# Minibinder variants against a PaaX-like Cas2-like domain protein

The starting design was an 85-residue minibinder, modelled with its first strand paired against a strand of the target. The target was a transcriptional repressor PaaX-like central Cas2-like domain-containing protein from the Parcubacteria group.

Target sequence: MIDRLKRKNIIEKQLTGVILSKNGKEYVRRKIDSLKQFSKPKNISKDKNLLLMFDVPTERKPEREWLRWHLKKFDYMMIQKSVWVGPSPLPAEFKKYLEEIKLDKCIRIFKLARSYIE

Starting design: MSLEEFFEEKRREFFRLLDETKGLSEEERERELDKFAEELLREAKRRFPNENLKGVYFLYDEEDEKIPKLAVLIKPSKGVYVFER

Predicted starting complex, target first:
């Protein structure tokens, strides 16, 4: 995996750690653009009673950024790293797609007994 | 005692409390669970002030609302501790 990414000039090391090269940033963008896009639901509850936790592997960074972007679109808010709260339920077509791309295995979904209050 | 050891002890106490409160009304049980969560957060903040603990929340599986779980939210580098049997 790493050797293939280095051959594509996607990963390079620098003094402070690993950062994405210009080609690596383009790869991430293209991968995100290849994923299905979902519209904001029409009648979103204002209650924040669904909690999502995710731990997406580094090699799937494009899918993680795609996920974060859609959660923002669905009126979810991040309450700490990789923990989000928002309206229940998660859109059915979106949830089905998570299964299709096998991202569902990186995600835990719970109902909050009481709506989250900022 | 480490944060992980503390939460493991509290996880066991939580499920004992769930078992002990089965015979109470929903309102009485809710009060007992709330007392546990409040004391847990207070004690955890006192013992581990550098962990920046954010809160304690009762969670249910999305499709099964019968058996509560408990989540403790901590600083981003540590994530969430979920009490499960």
């Amino acid at each position: 995996m790493i050797d293939r990414l280095k051959r594509k000039n996607i990963i390079e090391k620098q003094l402070t750690g690993v950062i994405l090269s210009k080609n690596g940033k383009e790869y991430v963008r293209r991968k995100i653009d290849s994923l299905k896009q979902f519209s904001k639901p029409k009648n979103i509850s204002k209650d924040k009673n669904l909690l999502l936790m995710f731990d997406v592997p580094t090699e799937r960074k494009p899918e993680r950024e795609w996920l974060r972007w859609h959660l923002k679109k669905f009126d979810y808010m991040m309450i700490q790293k990789s923990v989000w709260v928002g309206p229940s339920p998660l859109p059915a077509e979106f949830k089905k797609y998570l299964e299709e791309i096998k991202l569902d295995k990186c995600i835990r979904i719970f109902k909050l007994a009481r709506s989250y209050i900022e | 005692m480490s944060l992980e050891e503390f939460f493991e002890e509290k996880r066991r106490e939580f499920f004992r409390l769930l078992d002990e409160t089965k015979g109470l009304s929903e309102e009485e049980r809710e009060r007992e669970l709330d007392k546990f969560a409040e004391e847990l957060l207070r004690e955890a903040k006192r013992r581990f002030p550098n962990e920046n603990l954010k809160g304690v929340y009762f969670l249910y599986d999305e499709e099964d609302e019968k058996i509560p779980k408990l989540a403790v939210l901590i600083k981003p580098s540590k994530g969430v501790y979920v009490f499960e049997r």

Binder Phe58 and Tyr60 made backbone hydrogen bonds with target Ala113 and Lys111, while binder Tyr57 and Leu59 covered target Phe110, Leu112 and Tyr116. Acidic binder residues met the target's Lys95, Arg108, Lys111 and Arg114.

All structures were computed, and every verdict on binding came from a predicted rating of the interface, not an experiment. Each variant was built from and compared with the parent sequence, the best design up to that point. Mutations are always in the binder.

## 1. Glutamate 26 to lysine

Glu26, in the second helix, had no consistent contact with the target. Changing it to lysine left predicted binding about the same, and the parent sequence stayed. Lys26 made no lasting contact either, which probably explains why a charge reversal was tolerated.

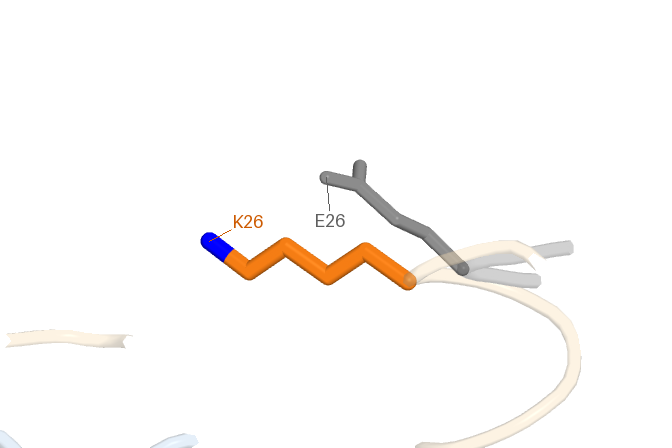
Glutamate 26 to lysine, with no target residue near enough to draw; close-ups show old side chains gray, new ones orange and target residues blue. Each close-up shows one of several predicted models, with close polar atoms joined by dashes; a bond that most other predictions lack is treated as absent in the text.

## 2. Tyrosine 57 to isoleucine

Tyr57, on the first strand, rested against target Leu112 and Tyr116. The isoleucine variant was a poorer predicted binder and was dropped. Ile57 still reached target Tyr116 but no longer Leu112, suggesting that a short, branched side chain could not span this surface as the ring had.

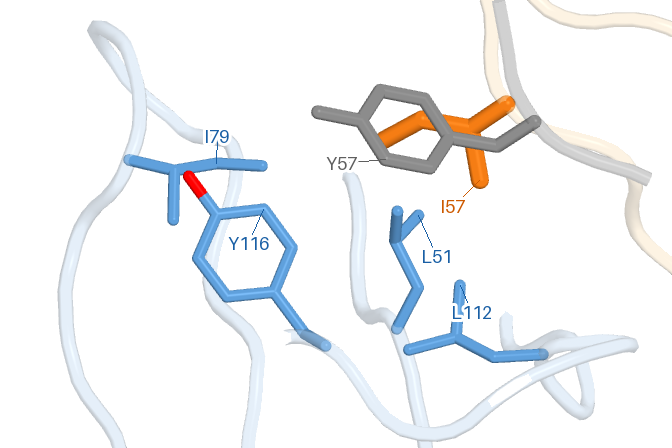
Tyrosine 57 to isoleucine, with target Leu51, Ile79, Leu112 and Tyr116.

## 3. Aspartate 61 to glutamate, glutamate 62 to tryptophan, leucine 73 to alanine

Glu62, in a loop, lay against target Leu50 and Ile109 and formed a salt bridge with Lys95. Nearby Asp61 grazed target Phe110, and Leu73, on the second strand, brushed target Ile79 and Gln80.

The calculation strongly disfavored the combination, which was discarded. No reliable binding arrangement emerged. Replacing a paired charge with a bulky ring may have hurt, but that mutation was not tested alone.

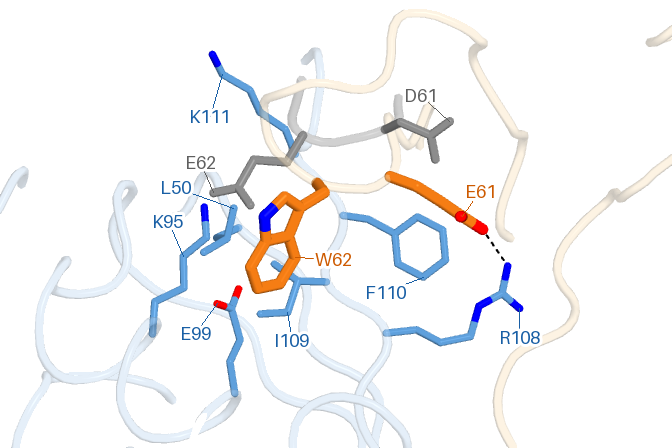
Glutamate 62 to tryptophan and aspartate 61 to glutamate, with target residues including Leu50, Lys95, Ile109 and Phe110.

## 4. Aspartate 34 to serine, tyrosine 60 to glutamate, glycine 79 to alanine

Asp34, in the second helix, paired with target Arg114. Tyr60 joined the strand pairing at target Lys111 and leaned on Ala113, and the loop backbone at Gly79 hydrogen-bonded to target Gln80.

This variant was a much poorer predicted binder and was not kept. It could not be placed on the target with confidence, so the costs of losing a charge, a ring and a flexible glycine could not be separated.

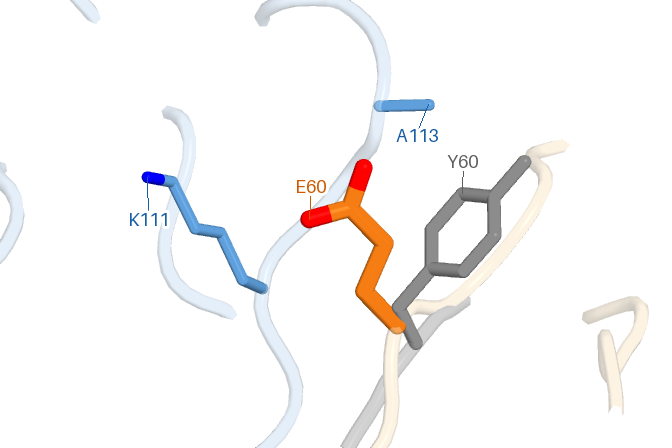
Tyrosine 60 to glutamate, with target Lys111 and Ala113.

## 5. Leucine 59 to glycine

Leu59 extended from the first strand onto target Phe110 and Leu112. Glycine was predicted to impair binding severely and was rejected. Gly59 only skimmed the target strand, the binder shifted, and its Tyr57 lost target Leu112. New contacts, including a salt bridge from binder Asp61 to target Arg108, did not compensate. The leucine probably served as a hydrophobic anchor, and glycine also tends to destabilize strands.

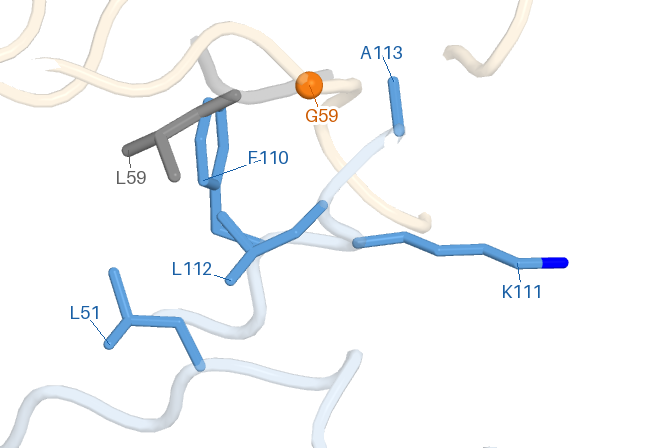
Leucine 59 to glycine, with target Leu51, Phe110, Lys111, Leu112 and Ala113.

## 6. Lysine 54 to leucine, valine 80 to tyrosine, glutamate 84 to aspartate

Lys54, on the first strand, hydrogen-bonded to the backbone of target Ile79. In loops, Val80 touched target Met53 and Val83, and Glu84 paired with target Arg108.

The result was heavily disfavored by the calculation and set aside. Leu54 lost the hydrogen bond, whereas Tyr80 and Asp84 kept their predecessors' partners. The lost bond, crowding by tyrosine or the shorter reach of aspartate could each have contributed.

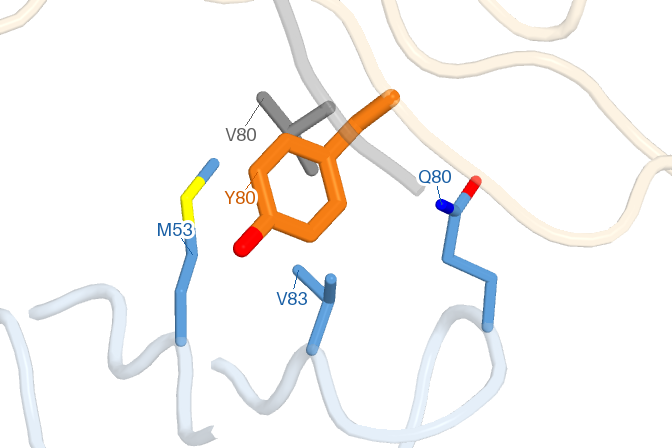
Valine 80 to tyrosine, with target Met53, Gln80 and Val83.

## 7. Glutamate 30 to alanine

Glu30, in the second helix, formed a salt bridge with target Arg114. Alanine made no appreciable difference to predicted binding, so the parent sequence was retained. Ala30 had no steady partner. The bridge appeared dispensable, perhaps because binder Asp34 also paired with that arginine.

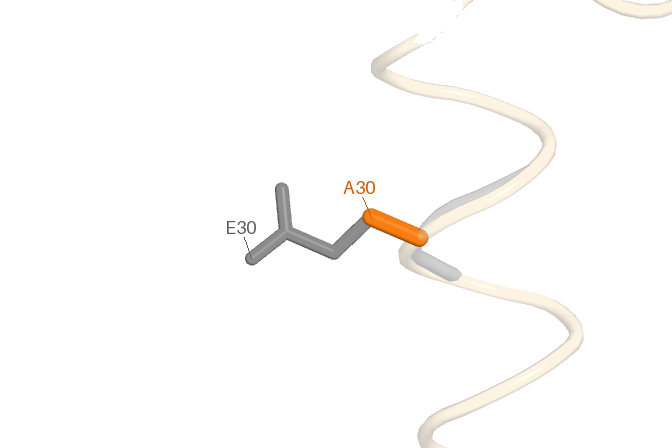
Glutamate 30 to alanine, with no target residue close enough to show.

## 8. Phenylalanine 58 to glycine, leucine 59 to isoleucine, glutamate 84 to arginine

Phe58 shared backbone hydrogen bonding with target Ala113, Leu59 covered target Phe110 and Leu112, and Glu84 bridged to target Arg108.

Together the mutations were predicted to impair binding greatly, and none was kept. The binder moved. Gly58 preserved the backbone pairing, but Ile59 lost target Leu112, and Arg84 put a positive charge beside target Arg108. Repulsion and reduced packing were both plausible causes.

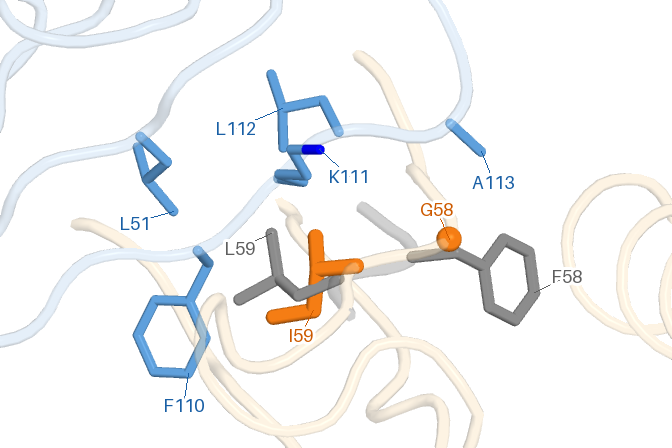
Leucine 59 to isoleucine and phenylalanine 58 to glycine, with target residues including Phe110, Leu112 and Ala113.

## 9. Tyrosine 57 to phenylalanine, leucine 73 to alanine, proline 76 to asparagine

Tyr57 lay across target Leu112 and Tyr116. Leu73 lightly touched target Ile79 and Gln80, as loop residue Pro76 did target Lys81.

The variant was a far poorer predicted binder and was abandoned. Phe57 kept both packing partners, while Ala73 lost contact. The Asn76 backbone hydrogen-bonded to target Gln80, but binder Ile74 and Gly79 no longer did. This hinted at a disturbed second strand and loop, without singling out a mutation.

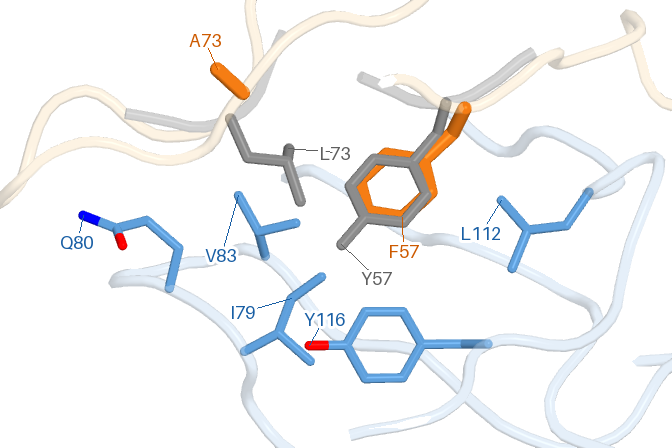
Tyrosine 57 to phenylalanine and leucine 73 to alanine, with target Ile79, Gln80, Val83, Leu112 and Tyr116.

## 10. Glutamate 84 to alanine

Glu84, near the binder's C-terminus, paired with target Arg108. The calculation strongly disfavored alanine, and the glutamate stayed. Ala84 made no stable contact, the binder shifted, and its Gly79 lost the hydrogen bond to target Gln80. Unlike the bridge from binder Glu30, this one seemed to help hold the binder in place.

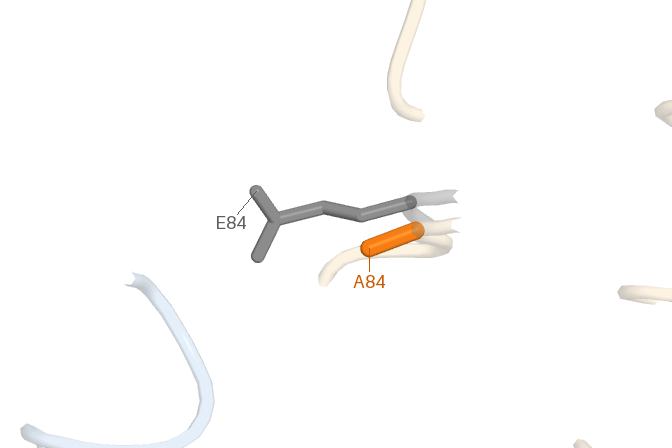
Glutamate 84 to alanine, with no target residue within drawing range.

## 11. Lysine 69 to proline

Lys69, in the loop before the second strand, lay against target Phe110. Proline was predicted to improve binding, and this variant became the parent sequence.

Pro69 itself had no persistent contact, but the binder settled differently. Its Val56 backbone hydrogen-bonded to target Arg114, and its Tyr57 gained packing on Arg114 and a hydrogen bond to the backbone of target Ile117. Binder Asp34, Phe58 and Ile74 lost their polar links to target Arg114, Ala113 and Gln80, respectively. Proline restricts the backbone, so it may have acted indirectly by shaping the loop.

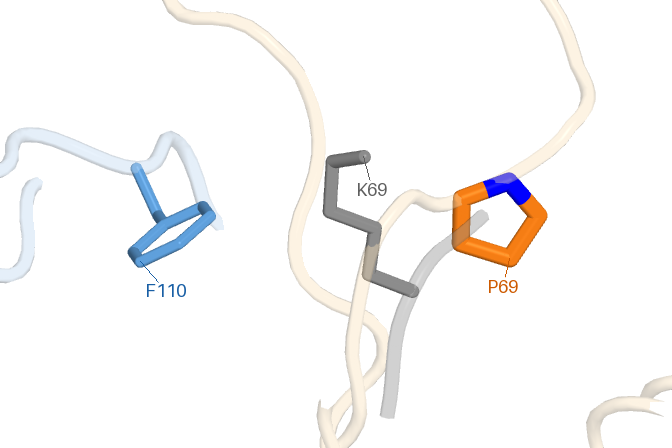
Lysine 69 to proline, with target Phe110.

## 12. Phenylalanine 58 to glycine, tyrosine 60 to phenylalanine, aspartate 61 to isoleucine

In the new parent sequence, Phe58 only brushed target Lys111 to Ala113. Tyr60 paired with the backbone of target Lys111 and touched Ala113, while Asp61 grazed target Lys111.

Predicted binding was much poorer, and the mutations were discarded. No dependable model of the complex was obtained. Glycine may have loosened the pairing strand, although the other mutations could also have been responsible.

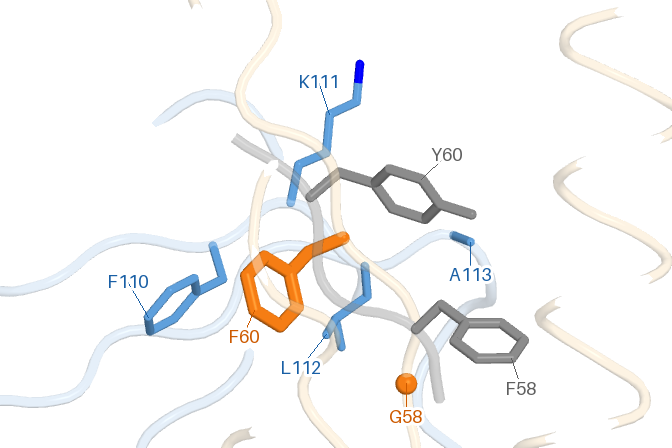
Tyrosine 60 to phenylalanine and phenylalanine 58 to glycine, with target Phe110, Lys111, Leu112 and Ala113.

## 13. Tyrosine 57 to alanine

Tyr57 now contacted target Leu112, Arg114 and Tyr116 and hydrogen-bonded to the Ile117 backbone. Alanine was predicted to impair binding drastically and was rejected. The binder's position became uncertain. As with isoleucine, the likely problem was the missing ring, since a methyl group could supply neither its broad packing nor the hydroxyl it carried.

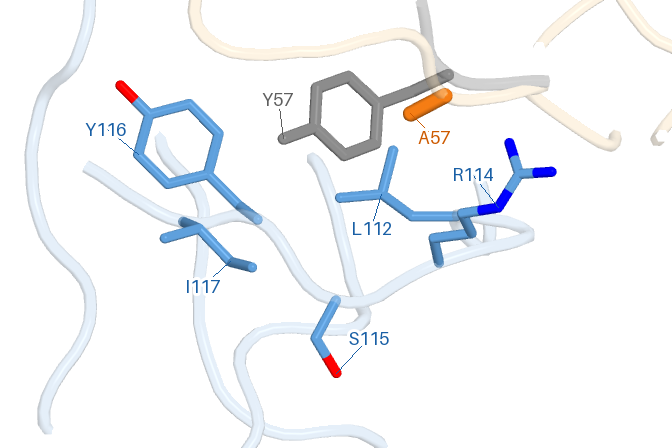
Tyrosine 57 to alanine, with target Leu112, Arg114, Ser115, Tyr116 and Ile117.

## 14. Glutamate 65 to aspartate

Glu65, in the loop after the first strand, made a salt bridge with target Lys111. The calculation rated aspartate about equally, leaving the parent sequence in place. The shorter Asp65 scarcely reached the lysine, which suggested that a close pairing here added little.

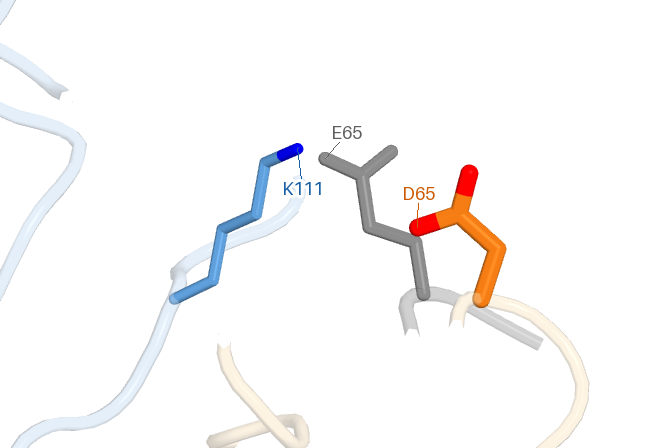
Glutamate 65 to aspartate, with target Lys111.

## 15. Glutamate 62 to leucine, glutamate 65 to methionine, glutamate 84 to glutamine

These loop glutamates paired with target Lys95, Lys111 and Arg108, respectively, and Glu62 also touched target Leu50 and Ile109.

The variant was strongly disfavored by the calculation and dropped. Leu62 lay against target Lys95 and Ile109, Met65 met target Lys111 and Ala113, and Gln84 hydrogen-bonded to target Arg108. Binder Glu63 also lost a salt bridge to target Lys95. Neutral contacts apparently could not replace the combined charge pairing on this basic surface.

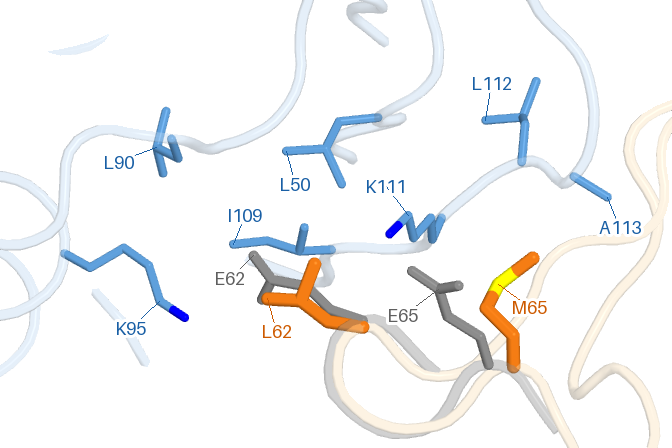
Glutamate 62 to leucine and glutamate 65 to methionine, with target residues including Leu50, Lys95, Ile109, Lys111 and Ala113.

## 16. Valine 56 to alanine

Val56, on the first strand, hydrogen-bonded through its backbone to target Arg114. Alanine gave a poorer predicted binder and was not adopted. The bond survived, so the contacts did not explain the result. Valine's greater preference for strands may have mattered.

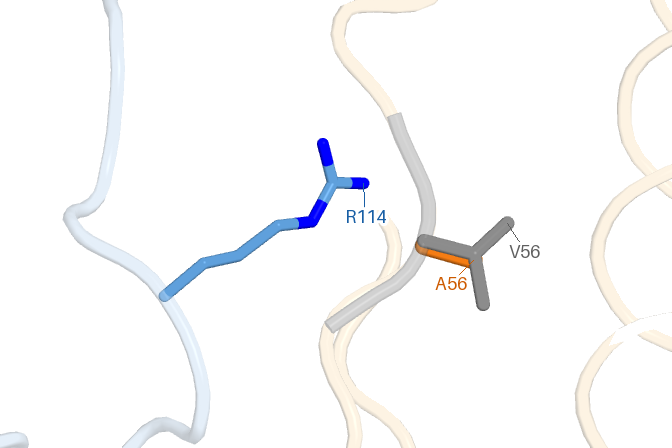
Valine 56 to alanine, with target Arg114.

## 17. Phenylalanine 7 to leucine, glutamate 30 to aspartate, serine 77 to aspartate

Phe7 in the first helix, Glu30 in the second and Ser77 in a loop all lacked steady target contacts in the parent sequence.

The calculation favored this variant, and all three mutations were kept. None of the new residues made lasting contact either. Altered helix packing or extra negative charge facing a basic target might have helped, but no single mutation could be credited.

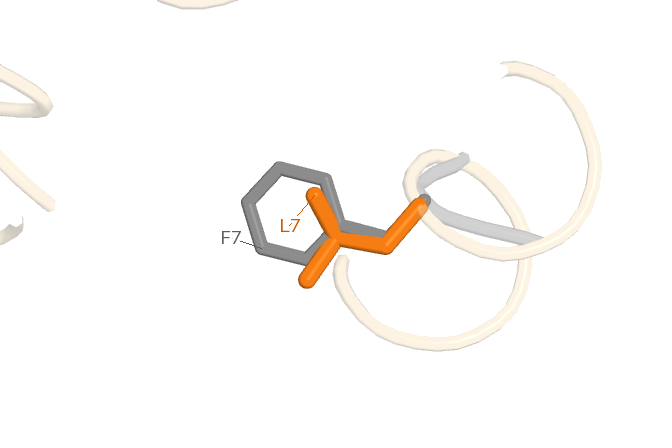
Phenylalanine 7 to leucine, with no target residue near enough to appear.

## The final design and what the target wants

The best design carried Leu7, Asp30, Pro69 and Asp77. It was a far better predicted binder than the starting design, with a confidently modelled interface.

Final design: MSLEEFLEEKRREFFRLLDETKGLSEEERDRELDKFAEELLREAKRRFPNENLKGVYFLYDEEDEKIPPLAVLIKPDKGVYVFER

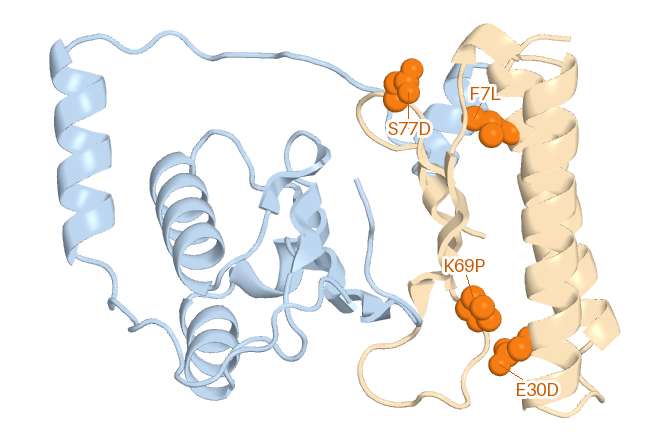
The final complex, with the target pale blue, the binder pale orange and side chains that differ from the start as orange spheres.

The predictions favored a binder strand paired through Tyr60 with target Lys111, with hydrophobic side chains covering the adjacent surface. Binder position 57 was best served by a large aromatic residue, with tyrosine spanning target Leu112, Arg114 and Tyr116 and reaching the Ile117 backbone. Leucine suited position 59, over target Phe110 and Leu112, and valine was preferred to alanine at 56. In the final model, binder Val82 also paired with the backbone of target Ile10 and rested on Met53, although this position was never varied.

The calculations also favored glutamate at binder position 84, opposite target Arg108, and proline over lysine at 69. Glu62, opposite target Lys95, looked worth keeping, though it was only changed alongside other residues. Binder positions 26, 30 and 65 tolerated the single mutations tried. The changes to avoid, by these predictions, were shrinking the side chains at 56, 57 or 59 and stripping away the charge that faced target Arg108.